Recognizing a polar surface on 6-carboxy-5,6,7,8-tetrahydropterin synthase

A polar protein surface is already well served by water, so a binder must repay the cost of every group it dehydrates. That is the problem at this site on bacterial 6-carboxy-5,6,7,8-tetrahydropterin synthase, where strands bearing serine, histidine, glycine and asparagine lie beside loops with charged and small nonpolar residues.

Target sequence: MGYIIRVNSKISSSHYLRGYSGKCDRAHGHNFFVEMEIEGGELDKIGILIDFRDAKRILNEFLDKLDHTVLNETEYFKDLNPTAENIAMIIYENTADEVSDISGGKAKVSAIKVWETDENCAEYRP

The starting design, a helical minibinder of 68 residues: QSPEERERLEKYFRFIRFQYEALFKEGYSYEDGEEQERLYFEFVREALESMSPEQREEFLRFLRELAQ

All structures and binding outcomes described here are computed, not measured. Each variant is made from the best design so far, called the reference, and compared with it.

1. The F15N+L39Y variant is predicted to associate less readily than the reference. Binder F15, on helix 1, rests against target S12, S13, S14, H68 and T69, while binder L39, on helix 2, only grazes target G29, H30 and N31. The variant cannot be placed reliably, and the effects of its edits cannot be separated.

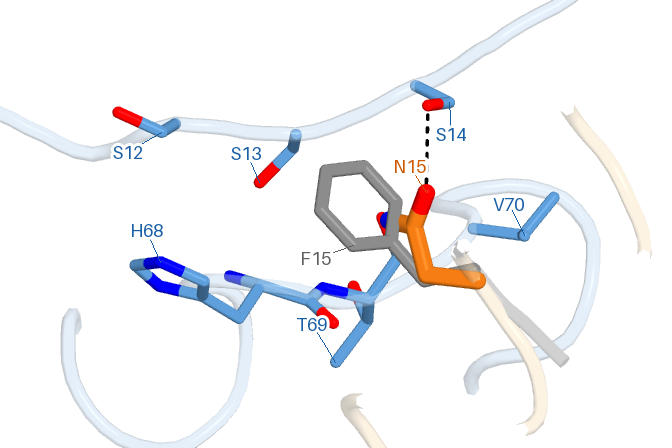
F15N, with the old side chain gray, the new one orange, and target S12, S13, S14, H68, T69 and V70 blue. Throughout, dashed lines are the polar contacts of just the one model drawn; the text counts only contacts that most of the models share.

2. Applied to the reference, F15H+F43Q is expected to disfavor binding. Polar groups replace both the F15 ring and binder F43, which lies on target S12 and G29 from helix 2. No dependable pose emerges, and lost nonpolar packing at either position could be responsible.

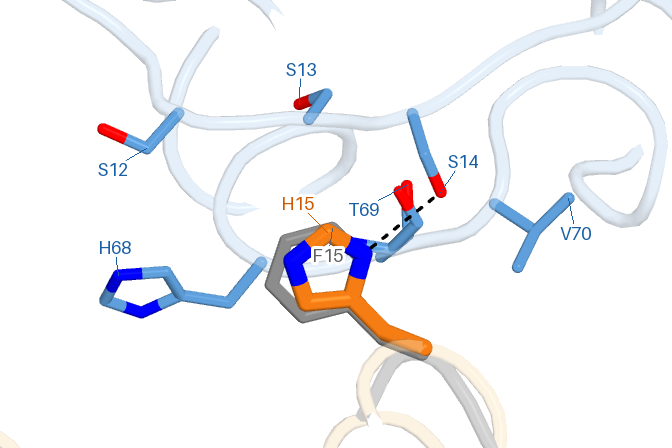
F15H beside target S12, S13, S14, H68 and T69.

3. By the model's reckoning, F15A gives a far weaker binder than the reference. With a methyl group in place of the benzyl side chain, the binding geometry becomes uncertain. This single edit suggests that the ring anchors the binder between the target's serine-rich strand and its H68 loop.

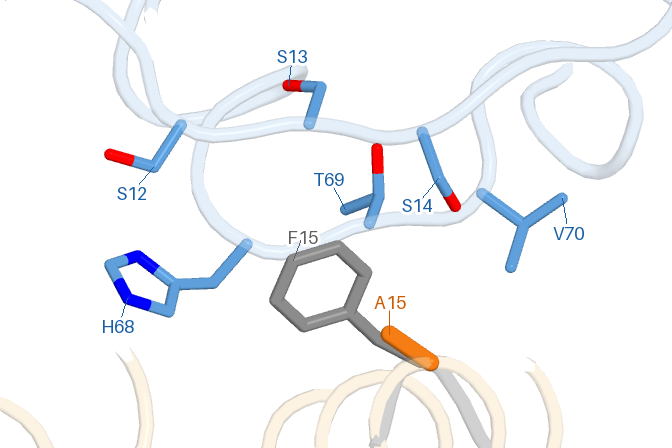
F15A, overlaid on the reference pose, with target S13, S14, H68 and T69.

4. The F43W variant is predicted to associate more readily and becomes the reference. The indole still covers target S12 and G29, reaches H30, and hydrogen-bonds to S12 and N31. A broad ring with an NH donor plausibly suits these polar strands, where glycine leaves room. Elsewhere, binder K11 gains a hydrogen bond to the target D64 backbone, while binder E46 loses its salt bridge with target K10.

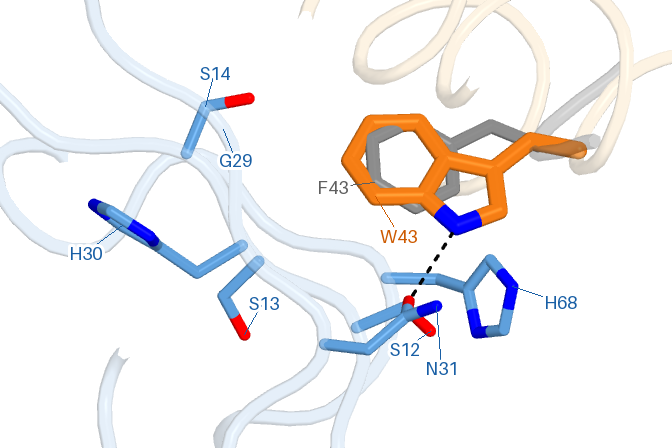
F43W among target S12, G29, H30 and N31.

5. Q19N+Y30N favors binding in the model, and both edits are carried forward. Binder N19 keeps the glutamine's hydrogen bond to target S14, while loop residue N30 gives up the tyrosine's packing against target R26 and H28. Target R26 gains backbone hydrogen bonds with binder A22 and G27 and a salt bridge with binder E26. These may outweigh losses such as the salt bridge between binder R14 and target E73, but neither edit can be credited alone.

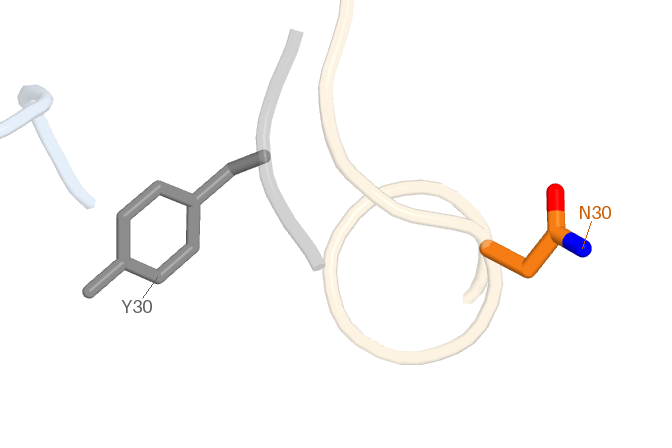
Y30N, with the old binder overlaid on the new pose and no target residue near enough to draw.

6. The F18H+L39F variant is modelled as a much weaker binder than the reference. Binder F18 lies against target S14, A27 and V70; histidine keeps V70 and hydrogen-bonds to target E73. Binder F39 covers more of the strands than leucine did, yet binder E42 loses its hydrogen bond to target N31. Either edit may displace better interactions than it supplies.

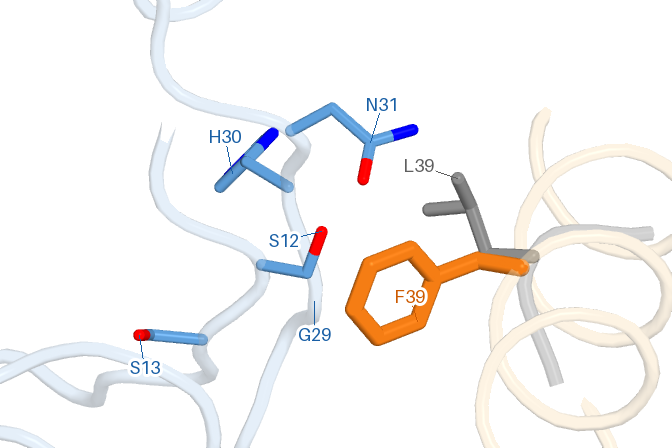
L39F beside target S12, S13, G29, H30 and N31.

7. The L39S+E42N variant is expected to associate far less readily than the reference. Neither shortened side chain holds a steady contact, so the light touch of L39 and the hydrogen bond from E42 to target N31 both vanish. Helix 2 may need more reach at one or both positions.

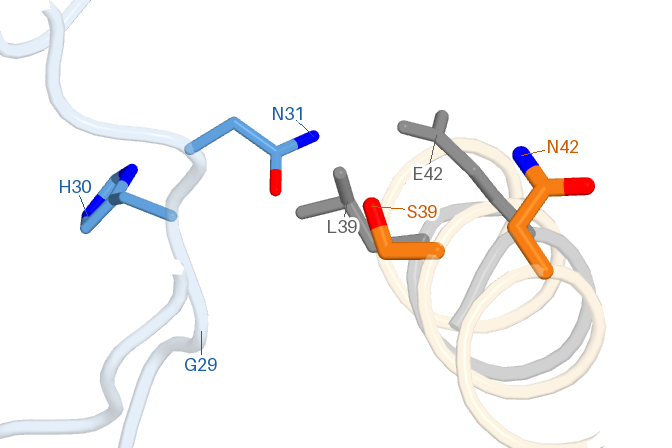
L39S+E42N with target G29, H30 and N31.

8. K11R is roughly binding-neutral in the prediction and is not retained. Binder K11 hydrogen-bonds to the backbone of target D64 and D67 and leans on H68, whereas arginine only brushes target D64, K65 and H68. The lysine's bonds apparently offer little net advantage.

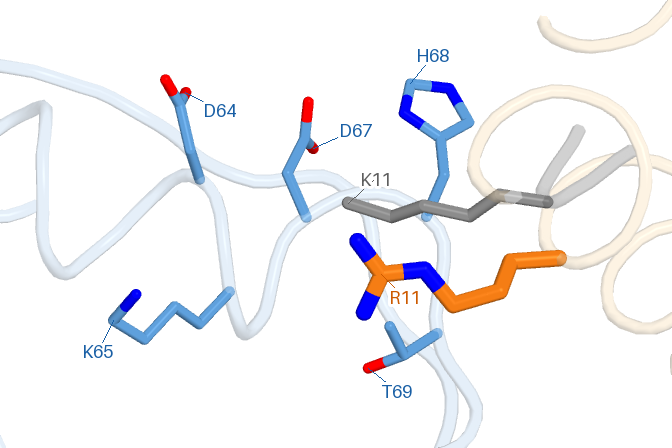
K11R near target D64, K65, D67 and H68.

9. By the model's reckoning, Y28Q gives about as good a binder as the reference, which stands. The binder's loop tyrosine rests on target R26 and hydrogen-bonds to the A27 backbone; glutamine merely skims both. Binder A22 and E26 also release target R26, suggesting that this region is forgiving.

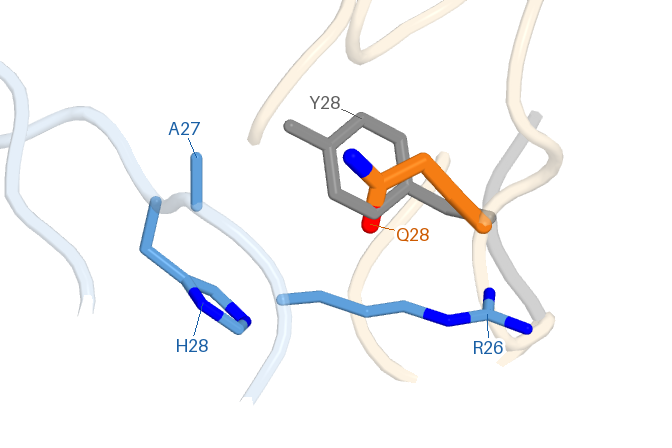
Y28Q beside target R26, A27 and H28.

10. The F15D+D32G variant is predicted to associate much less readily than the reference, and its pose is uncertain. Binder D32 hardly meets target H28, whereas binder F15 sits against target S13, S14, H68 and T69. Given F15A, loss of the ring is the likelier cause, though glycine may also loosen helix 2.

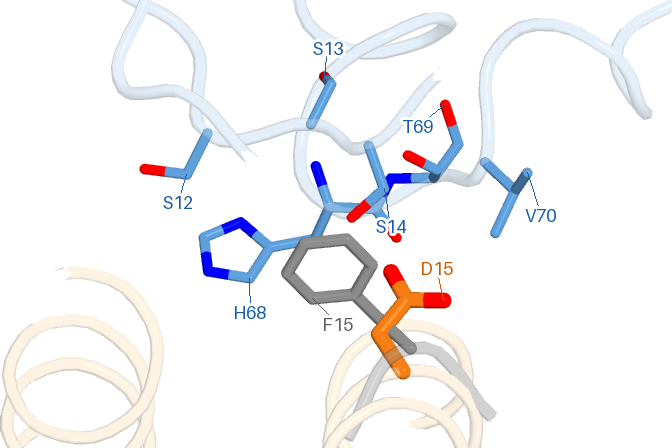
F15D, overlaid on the reference pose, with target S13, S14, H68 and T69.

11. The reversion W43F is computed to disfavor binding. Phenylalanine still covers target S12 and G29 but cannot make the indole's hydrogen bonds to S12 and N31. New bonds from binder E46 to target S12 and H68 seem insufficient compensation.

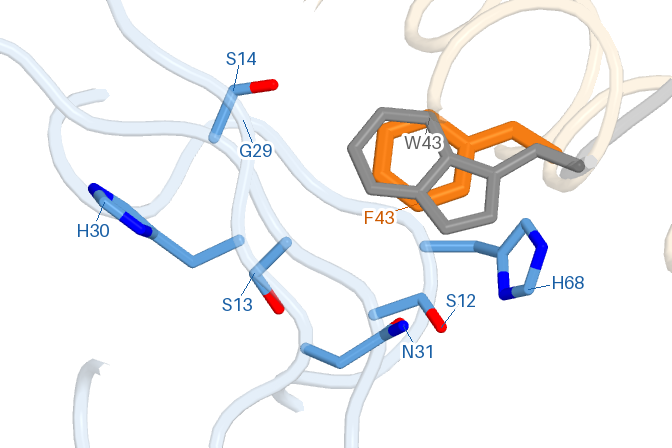
W43F among target S12, G29, H30 and N31.

12. The A47L variant is modelled as a stronger binder and becomes the reference. Binder A47, on helix 2, has no lasting target contact, while leucine reaches target H68. Lying a helical turn from binder W43, it probably extends the packed surface without burying a new polar group of its own.

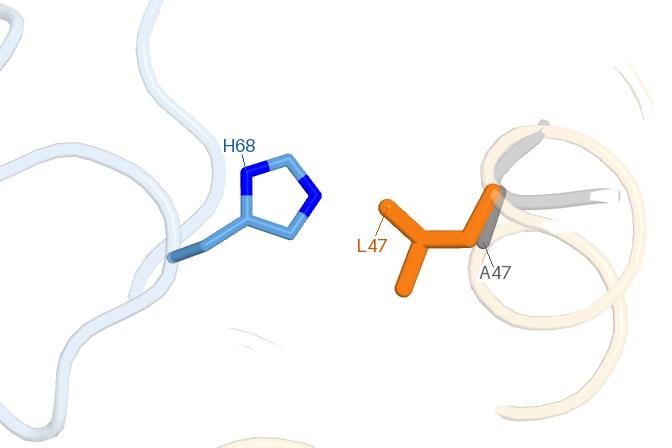
A47L beside target H68.

13. The E42N+W43Y variant is expected to associate far less readily than the reference. Binder N42 loses the glutamate's hydrogen bond to target N31. Tyrosine touches target S12 and bonds to the H30 backbone, but lacks the indole's bonds to S12 and N31 and its packing over G29. Each edit's share of the loss is unresolved.

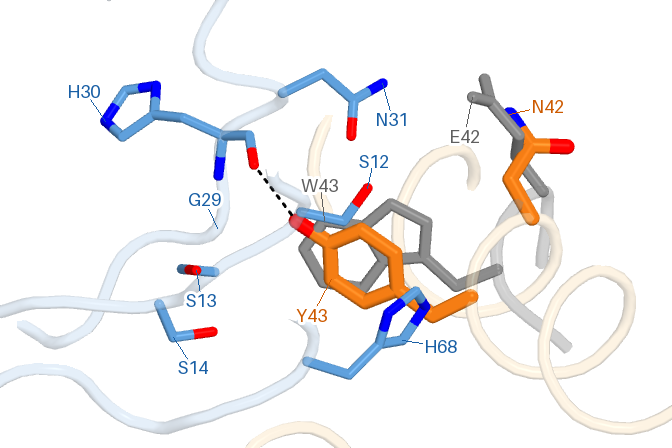
E42N+W43Y with target S12, G29, H30 and N31.

14. Applied to the reference, W43S strongly disfavors predicted binding. Serine only grazes target S12 and H68, giving up the indole's packing and hydrogen bonds, and binder K11 releases target D64, D67 and H68. A hydrogen-bonding group without the ring appears inadequate.

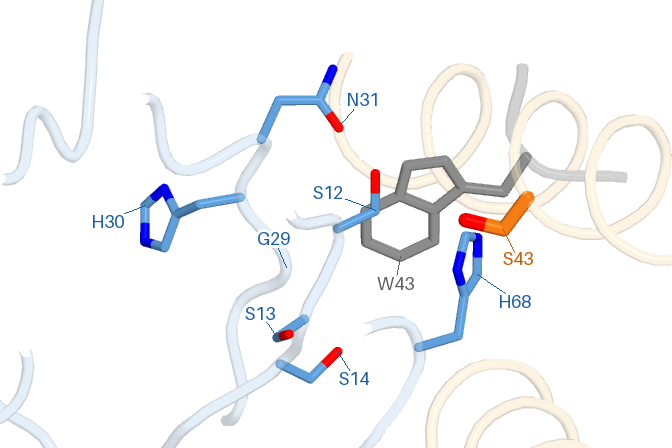
W43S near target S12, G29, N31 and H68.

15. By the model's reckoning, N19Q+W43F gives a far weaker binder than the reference. Binder Q19 touches target S14 without the asparagine's hydrogen bond, and binder F43 lacks the bonds to target S12 and N31. The loss exceeds that in variant 11, hinting at a cost from N19Q, although the references differ.

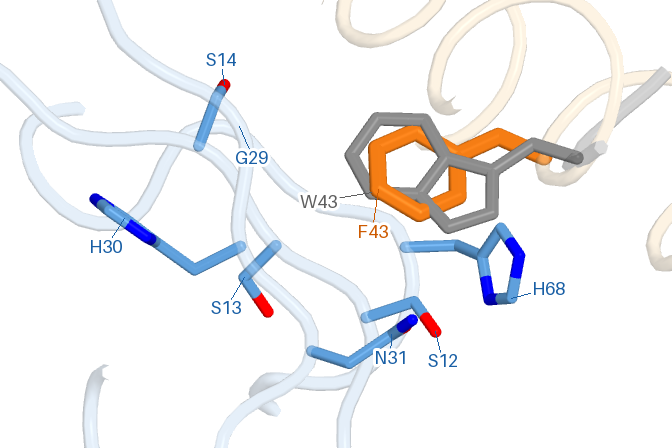
W43F beside target S12, S14, G29 and N31.

16. With F15D alone, the binder is predicted to associate far less readily than the reference. No reliable pose remains once a carboxylate replaces the ring against target S13, S14, H68 and T69. The penalty therefore does not require D32G. Dehydrating a charge may contribute, but F15A suggests that lost packing is enough.

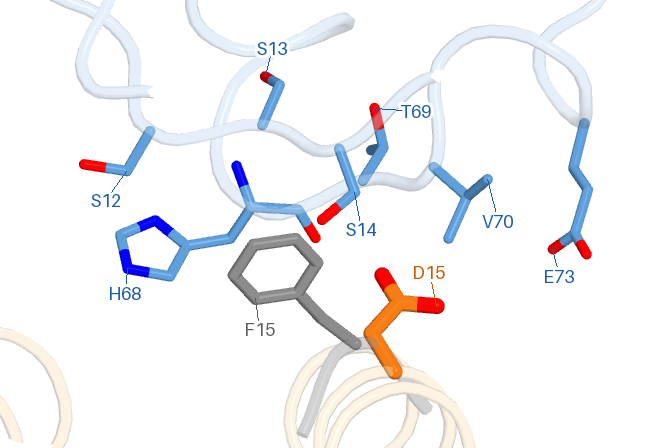
F15D, overlaid on the reference pose, with target S14, H68, T69 and E73.

17. W43F, now applied alone to the reference containing L47, again disfavors binding in the model. Contact with target S12 and G29 survives, but the H30 packing and the indole's hydrogen bonds go. Variant 15 fares worse against this same reference, which implies that binder N19 helps, at least alongside F43.

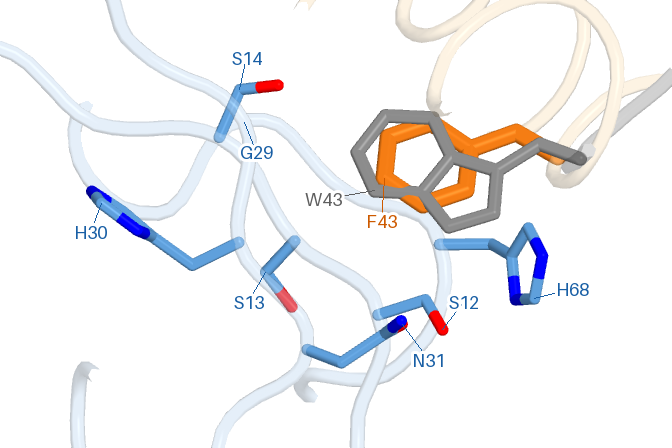
W43F with target S12, G29, H30, N31 and H68.

18. The G27D variant is computed to bind about as well as the reference and is not retained. The backbone hydrogen bond from binder G27 to target R26 disappears, as do the links from binder A22 and E26 to that arginine. Aspartate finds no steady partner. As with Y28Q, these contacts seem to contribute little.

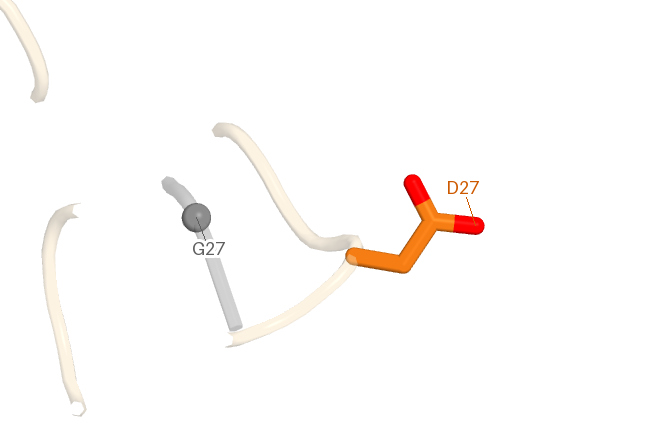
G27D, with the old binder overlaid on the new pose and no target residue near enough to draw.

The best design carries Q19N+Y30N+F43W+A47L. It is predicted to bind far better than the starting design, and its interface is modelled with confidence.

Final sequence: QSPEERERLEKYFRFIRFNYEALFKEGYSNEDGEEQERLYFEWVRELLESMSPEQREEFLRFLRELAQ

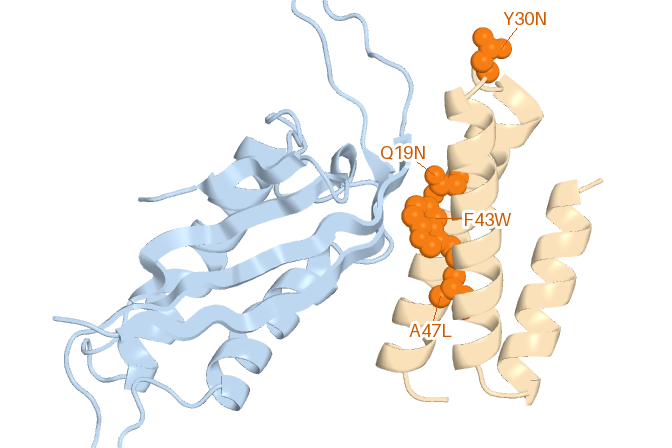
The final complex, with the target pale blue, the binder pale orange, and side chains that differ from the start as orange spheres.

The predictions favor a binder built around aromatic anchors. Binder F15 supplies a nonpolar ring against target S13, S14, H68 and T69. Binder W43 supplies both a broad face over target S12, G29 and H30 and hydrogen bonds to S12 and N31. Leucine at binder position 47 adds packing against target H68, and asparagine at 19 appears preferable to glutamine for bonding to target S14. Binder F18, L39 and E42 are prudent to keep, although they are changed only in combined edits, and the contribution of binder N30 is likewise not isolated.

Binder positions 11, 27 and 28 tolerate the replacements tried, even when hydrogen bonds are lost. The predictions argue most clearly against small or polar side chains at position 15, and against trading the tryptophan at 43 for a smaller ring or a short polar group.